User: The only tryptophan at this site lies on a strand of the target, a phospholipase D-like domain-containing protein. I want to understand how a 72-residue helical minibinder fits the surrounding surface.

The target sequence is MTVLRRTLRTNARSALRADSLIRTALLAQLSAPGGEVWLVSAWVSDVDLVDNADGSFDYLLGEDPPLQCRLSDLLLMLAMSGTAVRVVTQDAPANAIFLERLALGRVERTDLEVFLDQDIHEKSLVGPGWMFDGSMNFTRNGLARNKEQISYTLDEPAAAQAVVDYQHEWRARGV

The starting binder is SEKIIEGLRKAAREAKELFRMALEYLREAEDSDDDDEENEEKIELLKAIAKLALDAEDKFVRAADELERAMQ

In silico complex, binder last:
Amino acid sequence: MTVLRRTLRTNARSALRADSLIRTALLAQLSAPGGEVWLVSAWVSDVDLVDNADGSFDYLLGEDPPLQCRLSDLLLMLAMSGTAVRVVTQDAPANAIFLERLALGRVERTDLEVFLDQDIHEKSLVGPGWMFDGSMNFTRNGLARNKEQISYTLDEPAAAQAVVDYQHEWRARGV
Amino acid sequence: SEKIIEGLRKAAREAKELFRMALEYLREAEDSDDDDEENEEKIELLKAIAKLALDAEDKFVRAADELERAMQ
């Protein structure tokens, strides 16, 4: 099986925006939960991904749904609905809001773990059969506004191998 | 539950539009006179984006259909 890694530059005028790709992948995962989703990035801002101002996503987003659904909201929803969510990031001021929202939203049934690692060189978001990796920034400017380089793999064996590698790196060692 | 179905239908329509756009870019790349490695990599990426969009649309439609049937 050939692993395909490709780069596409996007911008604010392109119909193939990074936030649209990520939103689509995460919403699809929410509608058909299972497996694992990994976010590995030294820097994460809690960006808006789903516009729910008209209420179209209310029932998918649960009780008291937000008007703007952020990355932290989607990760918590996945973790409560049958997907194991794993977040690897730095304990740094830049990530504080994102980490605080994850902590405040976790309850006993939330299958979400956070691993703090100060030596992260990857930027990836991986789920069953899909992976975004490479130069993509998980920031407001990187995802929504400006020219951005997307590098990702849409191959189930490659995504599964990434999850195995991450489990080995952080879950097995962090215990 | 009718709102859940409509949300899923909206998500499906957005995925379908993403698929259509990816196919449009793919056709442009395939029709290009540039037949180098960079263009081949672009073609493979656009195929992957189209597959992502198609798989997502299928999931949204299936989920919506299942809920609609459960309500009947």

Model: That residue, Trp130, shares the site with the target's strand residues Tyr152 and Leu8, helical stretches and several loops. All structures and binding outcomes here come from computation rather than experiment. Each round modifies the best design so far.

User: What does L45Y do in the first round?

Model: Leu45, on the binder's second helix, rests against the target's Tyr152. The substitution is predicted to be damaging and is dropped. No reliable complex emerges, perhaps because a rigid phenol ring needs more room than leucine.

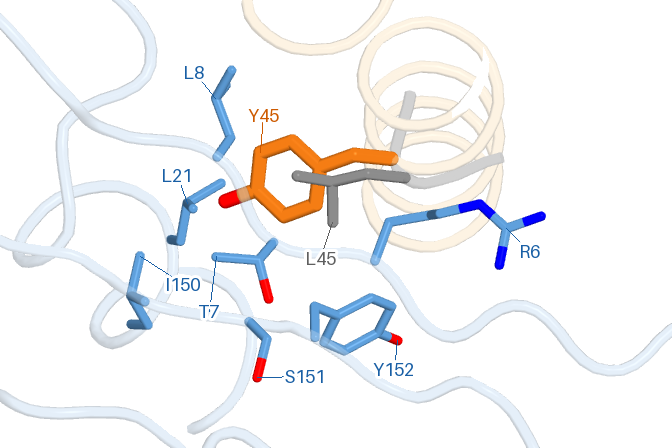
L45Y near the target's Arg6, Leu8 and Tyr152, with the old side chain gray, the new one orange and target residues blue. Each close-up shows one of several predicted models, with close polar atoms joined by dashes; the discussion ignores those that don't recur across predictions.

User: And K3V+L52W?

Model: On the binder's first helix, Lys3 grazes the target's Gly55 and Ser56; on the second, Leu52 brushes Leu21, Ala25, Trp130 and Leu154. The pair is predicted to bind worse, with no dependable placement, and is discarded. Tryptophan may be too large, but either substitution could be responsible.

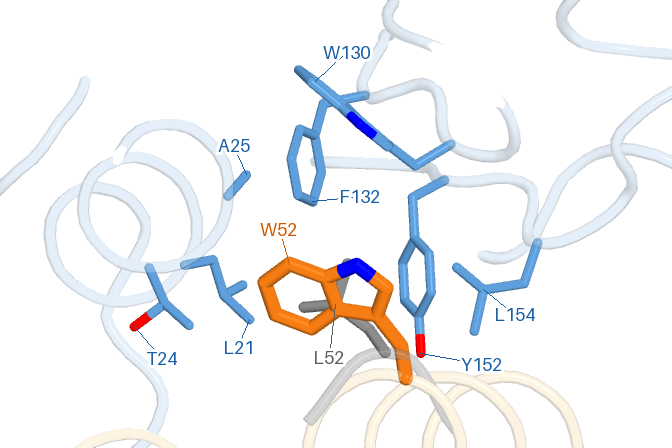
L52W beside the target's Leu21, Ala25, Trp130 and Leu154.

User: How about I49V+K59S?

Model: Both are on the binder's second helix, where Ile49 contacts the target's Leu16 and Tyr152, and Lys59 meets Ala28 and Ala32. This design is less likely to bind, by the model, and is not kept. Its position is uncertain; shortening both side chains may sacrifice nonpolar contact.

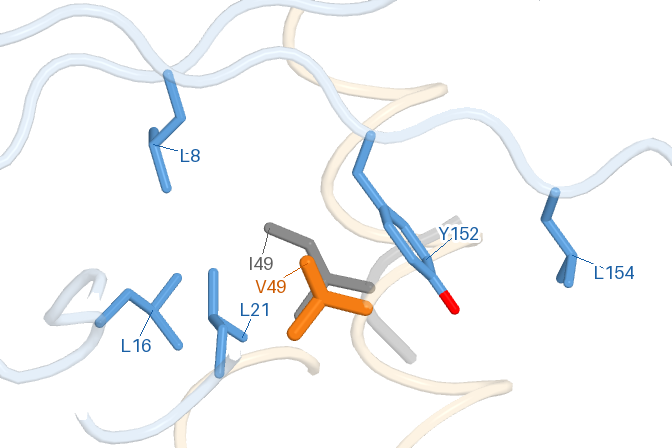
I49V near the target's Leu16, Leu21 and Tyr152.

User: What happens with M21A+Y25Q?

Model: From the binder's first helix, Met21 touches the target's Ala15 and Leu16, while Tyr25 touches Leu16. The pair is predicted to be advantageous and becomes the best design so far. Both replacements still meet Leu16, although the Ala15 contact goes. Less bulk may let the helix settle against this loop, but neither substitution can be credited alone.

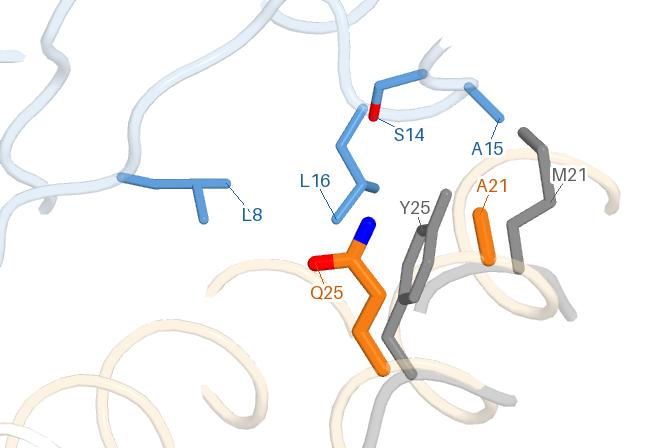
M21A+Y25Q beside the target's Ser14, Ala15 and Leu16.

User: What about L8F+I49L?

Model: The binder's Leu8, on the first helix, lies against the target's Tyr59 and Leu60, and its Ile49 now meets Leu21. The pair is predicted to be tolerated, with essentially no change, and is not adopted. Phe8 keeps both partners and Leu49 adds Tyr152. A few contacts form elsewhere too, without evident benefit.

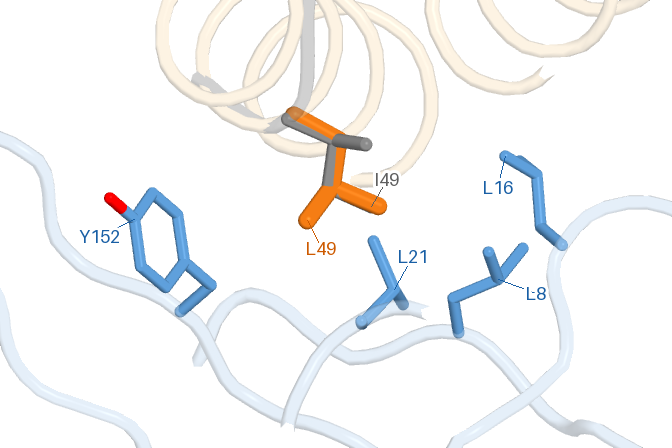
I49L near the target's Leu8, Leu16, Leu21 and Tyr152.

User: How does E14Q fare?

Model: Glu14, on the binder's first helix, forms a salt bridge with the target's Arg23. The variant is predicted to bind worse, so glutamate stays. Gln14 only skims Arg23 and Phe57, suggesting that a neutral amide cannot replace the charge attraction.

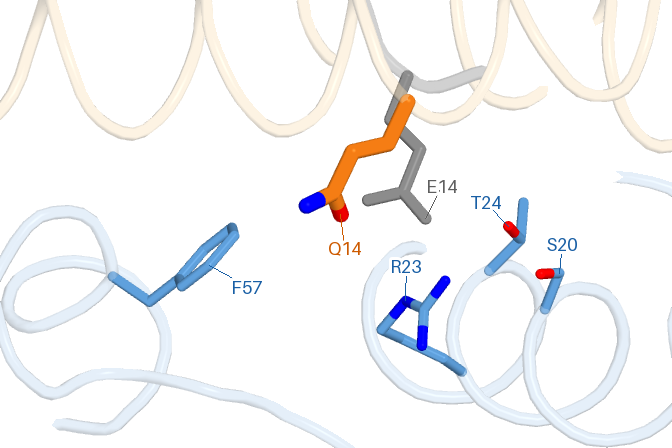
E14Q near the target's Ser20, Arg23 and Phe57.

User: And A56T?

Model: Ala56, on the binder's second helix, lightly touches the target's helical Thr24 and Ala28. Threonine is predicted to be severely damaging and is rejected. The model cannot place this binder confidently; a branched side chain may crowd the closely spaced helices.

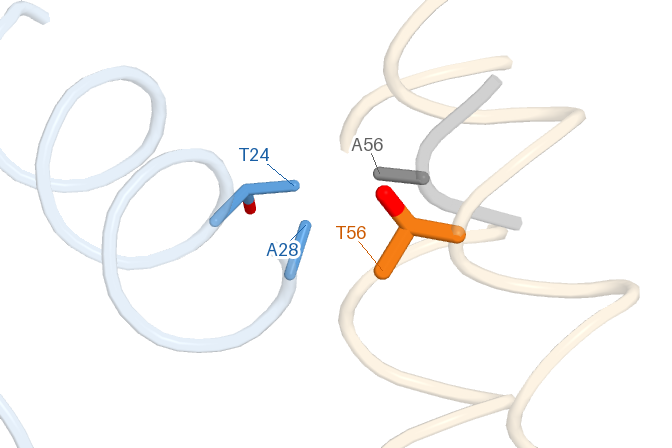
A56T facing the target's Thr24 and Ala28.

User: What about A56Y?

Model: Starting from the same alanine beside the target's Thr24 and Ala28, this design is far less likely to bind, by the model, and alanine remains. Again there is no trustworthy complex. Both results suggest a gap with little spare room.

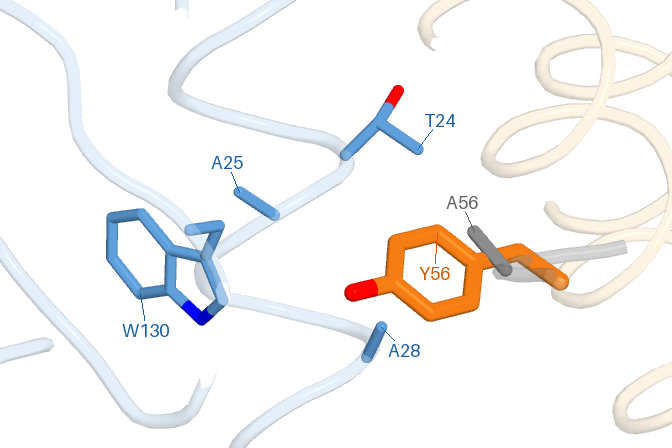
A56Y near the target's Thr24, Ala28 and Trp130.

User: What does L52F do?

Model: The binder's Leu52 currently leans on the target's Tyr152. Phenylalanine is predicted to bind better and is carried forward. Its ring meets Leu21, Thr24, Ala25 and Leu154, probably filling a largely nonpolar hollow that the bigger tryptophan may have overfilled. Elsewhere, the binder's Glu14 gains a hydrogen bond to Ser20, while Ile49 leaves Leu21.

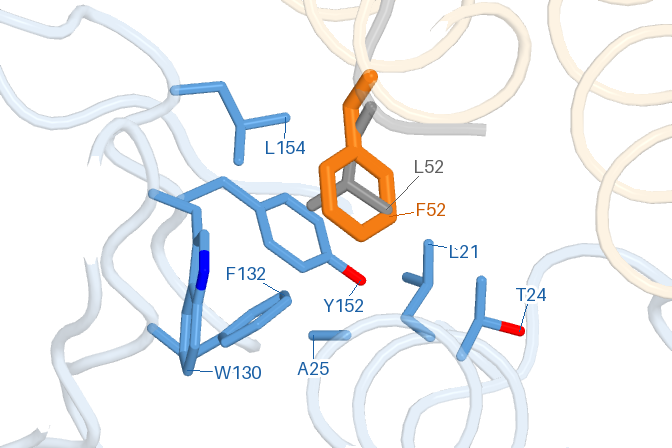
L52F among the target's Leu21, Thr24, Ala25, Trp130 and Leu154.

User: How about K59M?

Model: The binder's Lys59 lies against the target's Ala32. Methionine is predicted to be damaging and is left out. It contacts Ala28 instead. The binder's Gln25 gains a hydrogen bond to Ser14, but Lys10 and Glu14 lose theirs to Ser56 and Ser20. The binder may shift unfavorably, though the local contacts don't explain why.

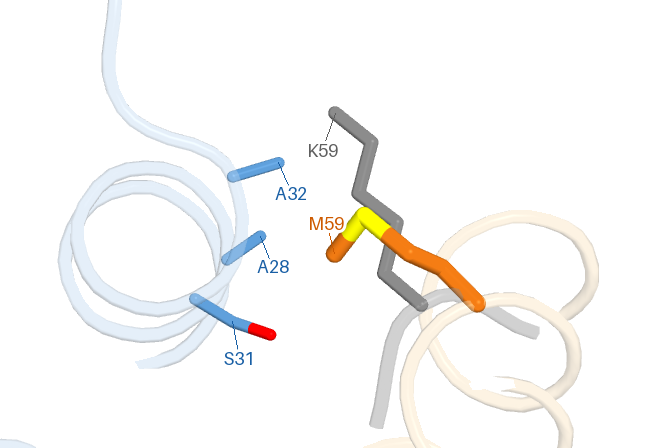
K59M beside the target's Ala28, Ser31 and Ala32.

User: And E14D?

Model: The binder's Glu14 now engages both Arg23 and Ser20 on the target. Aspartate makes the design less likely to bind, by the model, and is not retained. It loses both interactions and merely brushes Phe57. With the glutamine result, this suggests that reach matters as well as charge.

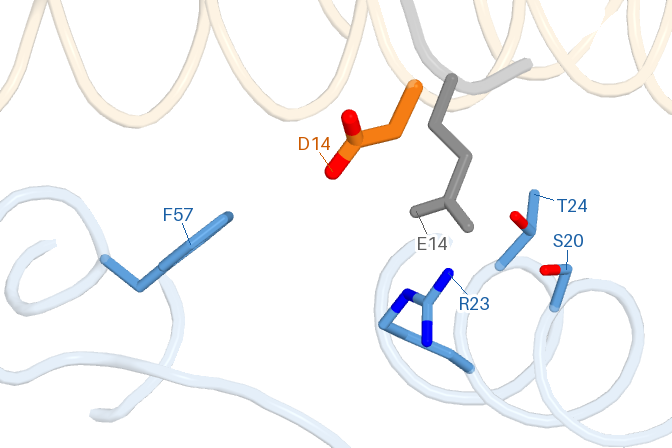
E14D near the target's Ser20, Arg23 and Phe57.

User: What happens with G7I+K59Y?

Model: Gly7, on the binder's first helix, makes a backbone-to-backbone hydrogen bond with the target's Ser56, and Lys59 touches Ala32. The pair is predicted to bind much worse and is discarded. No convincing arrangement emerges. Isoleucine could obstruct the close backbone approach, but tyrosine may also contribute.

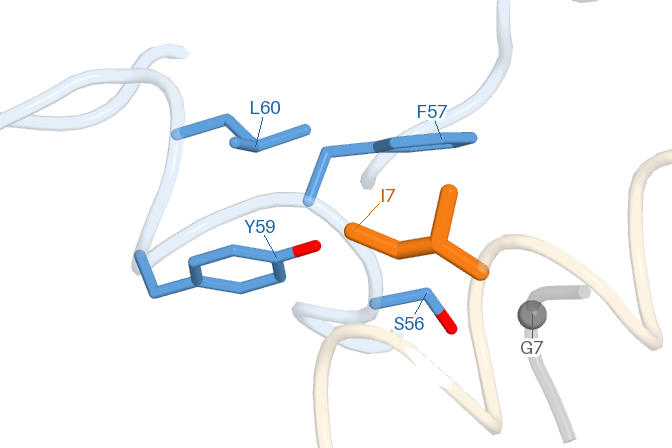
G7I beside the target's Ser56, Phe57, Tyr59 and Leu60.

User: How does L46Q fare?

Model: Leu46, on the binder's second helix, just reaches the target's Leu16. Glutamine is predicted to be damaging, so leucine stays. Gln46 grazes the target's Leu8 and Leu16, while the binder's Leu18 loses Leu16. A polar amide may suit these greasy neighbors poorly.

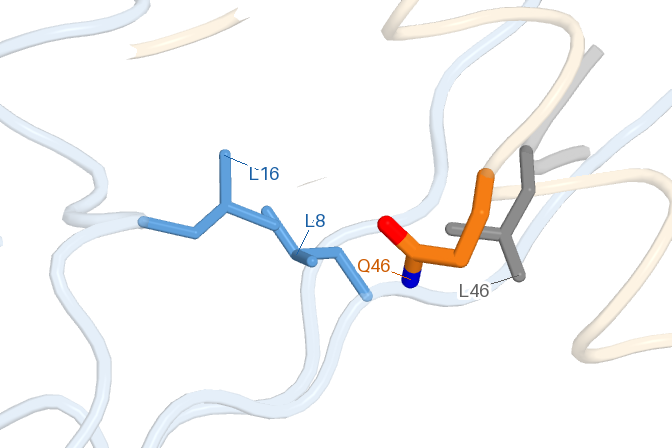
L46Q near the target's Leu8 and Leu16.

User: What about I4L?

Model: Ile4, early in the binder's first helix, rests on the target's Tyr59. The variant is more likely to bind, by the model, and becomes the best design so far. Leu4 reaches both Tyr59 and Leu60, and the binder's Lys3 now meets Tyr59. Leucine's branching, farther from the backbone, may fit this patch better, outweighing lost hydrogen bonds to the target's Ser56 and Ser20.

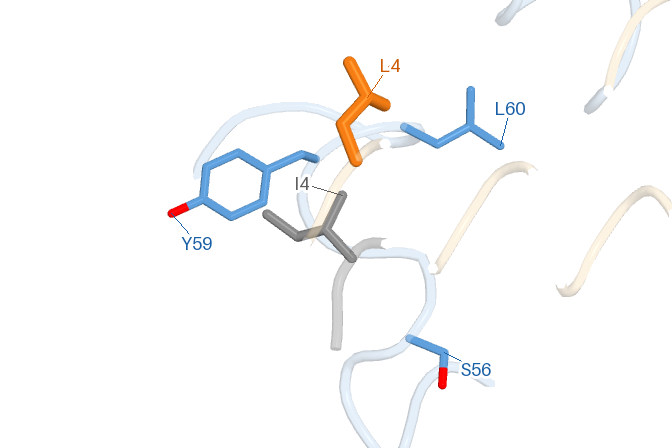
I4L beside the target's Tyr59 and Leu60.

User: And G7A+A53V?

Model: The binder's Gly7 now only skims the target's Ser56 and Phe57, while Ala53, on the second helix, has no consistent partner. The pair is predicted to be advantageous and is kept. Ala7 presses against Phe57, and Val53 brushes Leu21. The binder's Lys10 regains its Ser56 hydrogen bond, and Phe52 reaches Trp130 while leaving Leu21. Small nonpolar additions may fill gaps, though their separate effects are unknown.

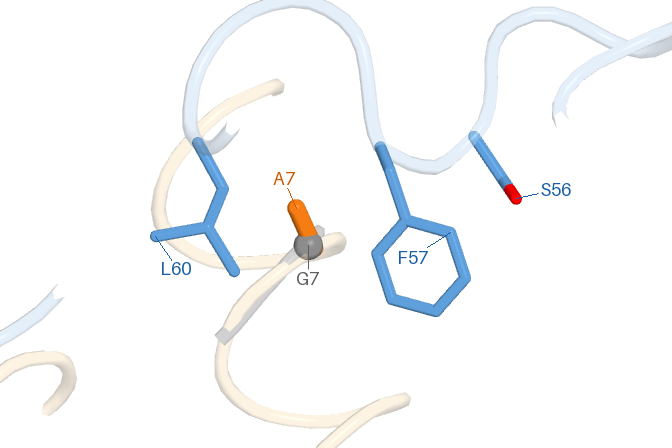
G7A near the target's Ser56, Phe57 and Leu60.

User: Which design is best overall?

Model: The one carrying I4L+G7A+M21A+Y25Q+L52F+A53V. It is predicted to bind far better than the start, with a confidently modelled interface.

Its sequence is SEKLIEALRKAAREAKELFRAALEQLREAEDSDDDDEENEEKIELLKAIAKFVLDAEDKFVRAADELERAMQ

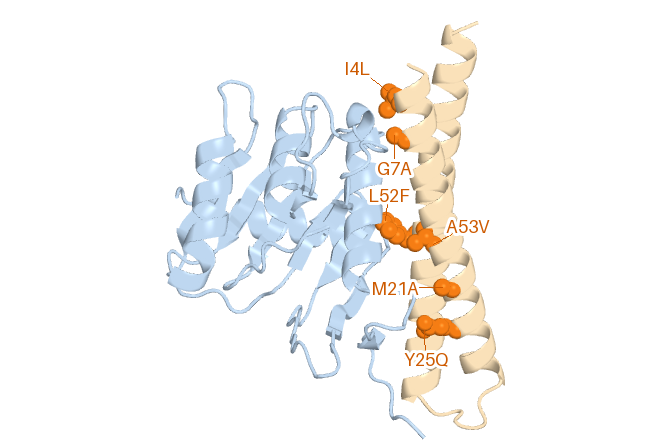
The whole final complex, with the target pale blue, the binder pale orange and side chains that differ from the start as orange spheres.

User: So what does this target want from a binder?

Model: The predictions favor closely fitted nonpolar side chains. On the binder's first helix, that means Leu4 and a hydrophobic residue at position 8 against the target's Tyr59 and Leu60, with a small Ala7 against Phe57. Lys10 supplies a hydrogen bond to Ser56, and the trimmed Ala21 and Gln25 together suit the Leu16 loop. Glutamate is preferred at position 14, although its contacts are not prominent in the final model.

On the second helix, they favor Phe52 against the target's Ala25, Trp130 and Leu154, with Val53 beside it, aliphatic Leu45 and Ile49 against Tyr152, and a nonpolar Leu46. The binder's Phe60, never varied, covers the target's Leu27, Ala28 and Ser31.

Above all, the predictions argue against enlarging the binder's Ala56. They also disfavor tyrosine at 45, glutamine at 46, glutamine or aspartate at 14, and methionine in place of Lys59. Isoleucine at 7, tryptophan at 52, and serine or tyrosine at 59 are suspect, but appear only in paired substitutions.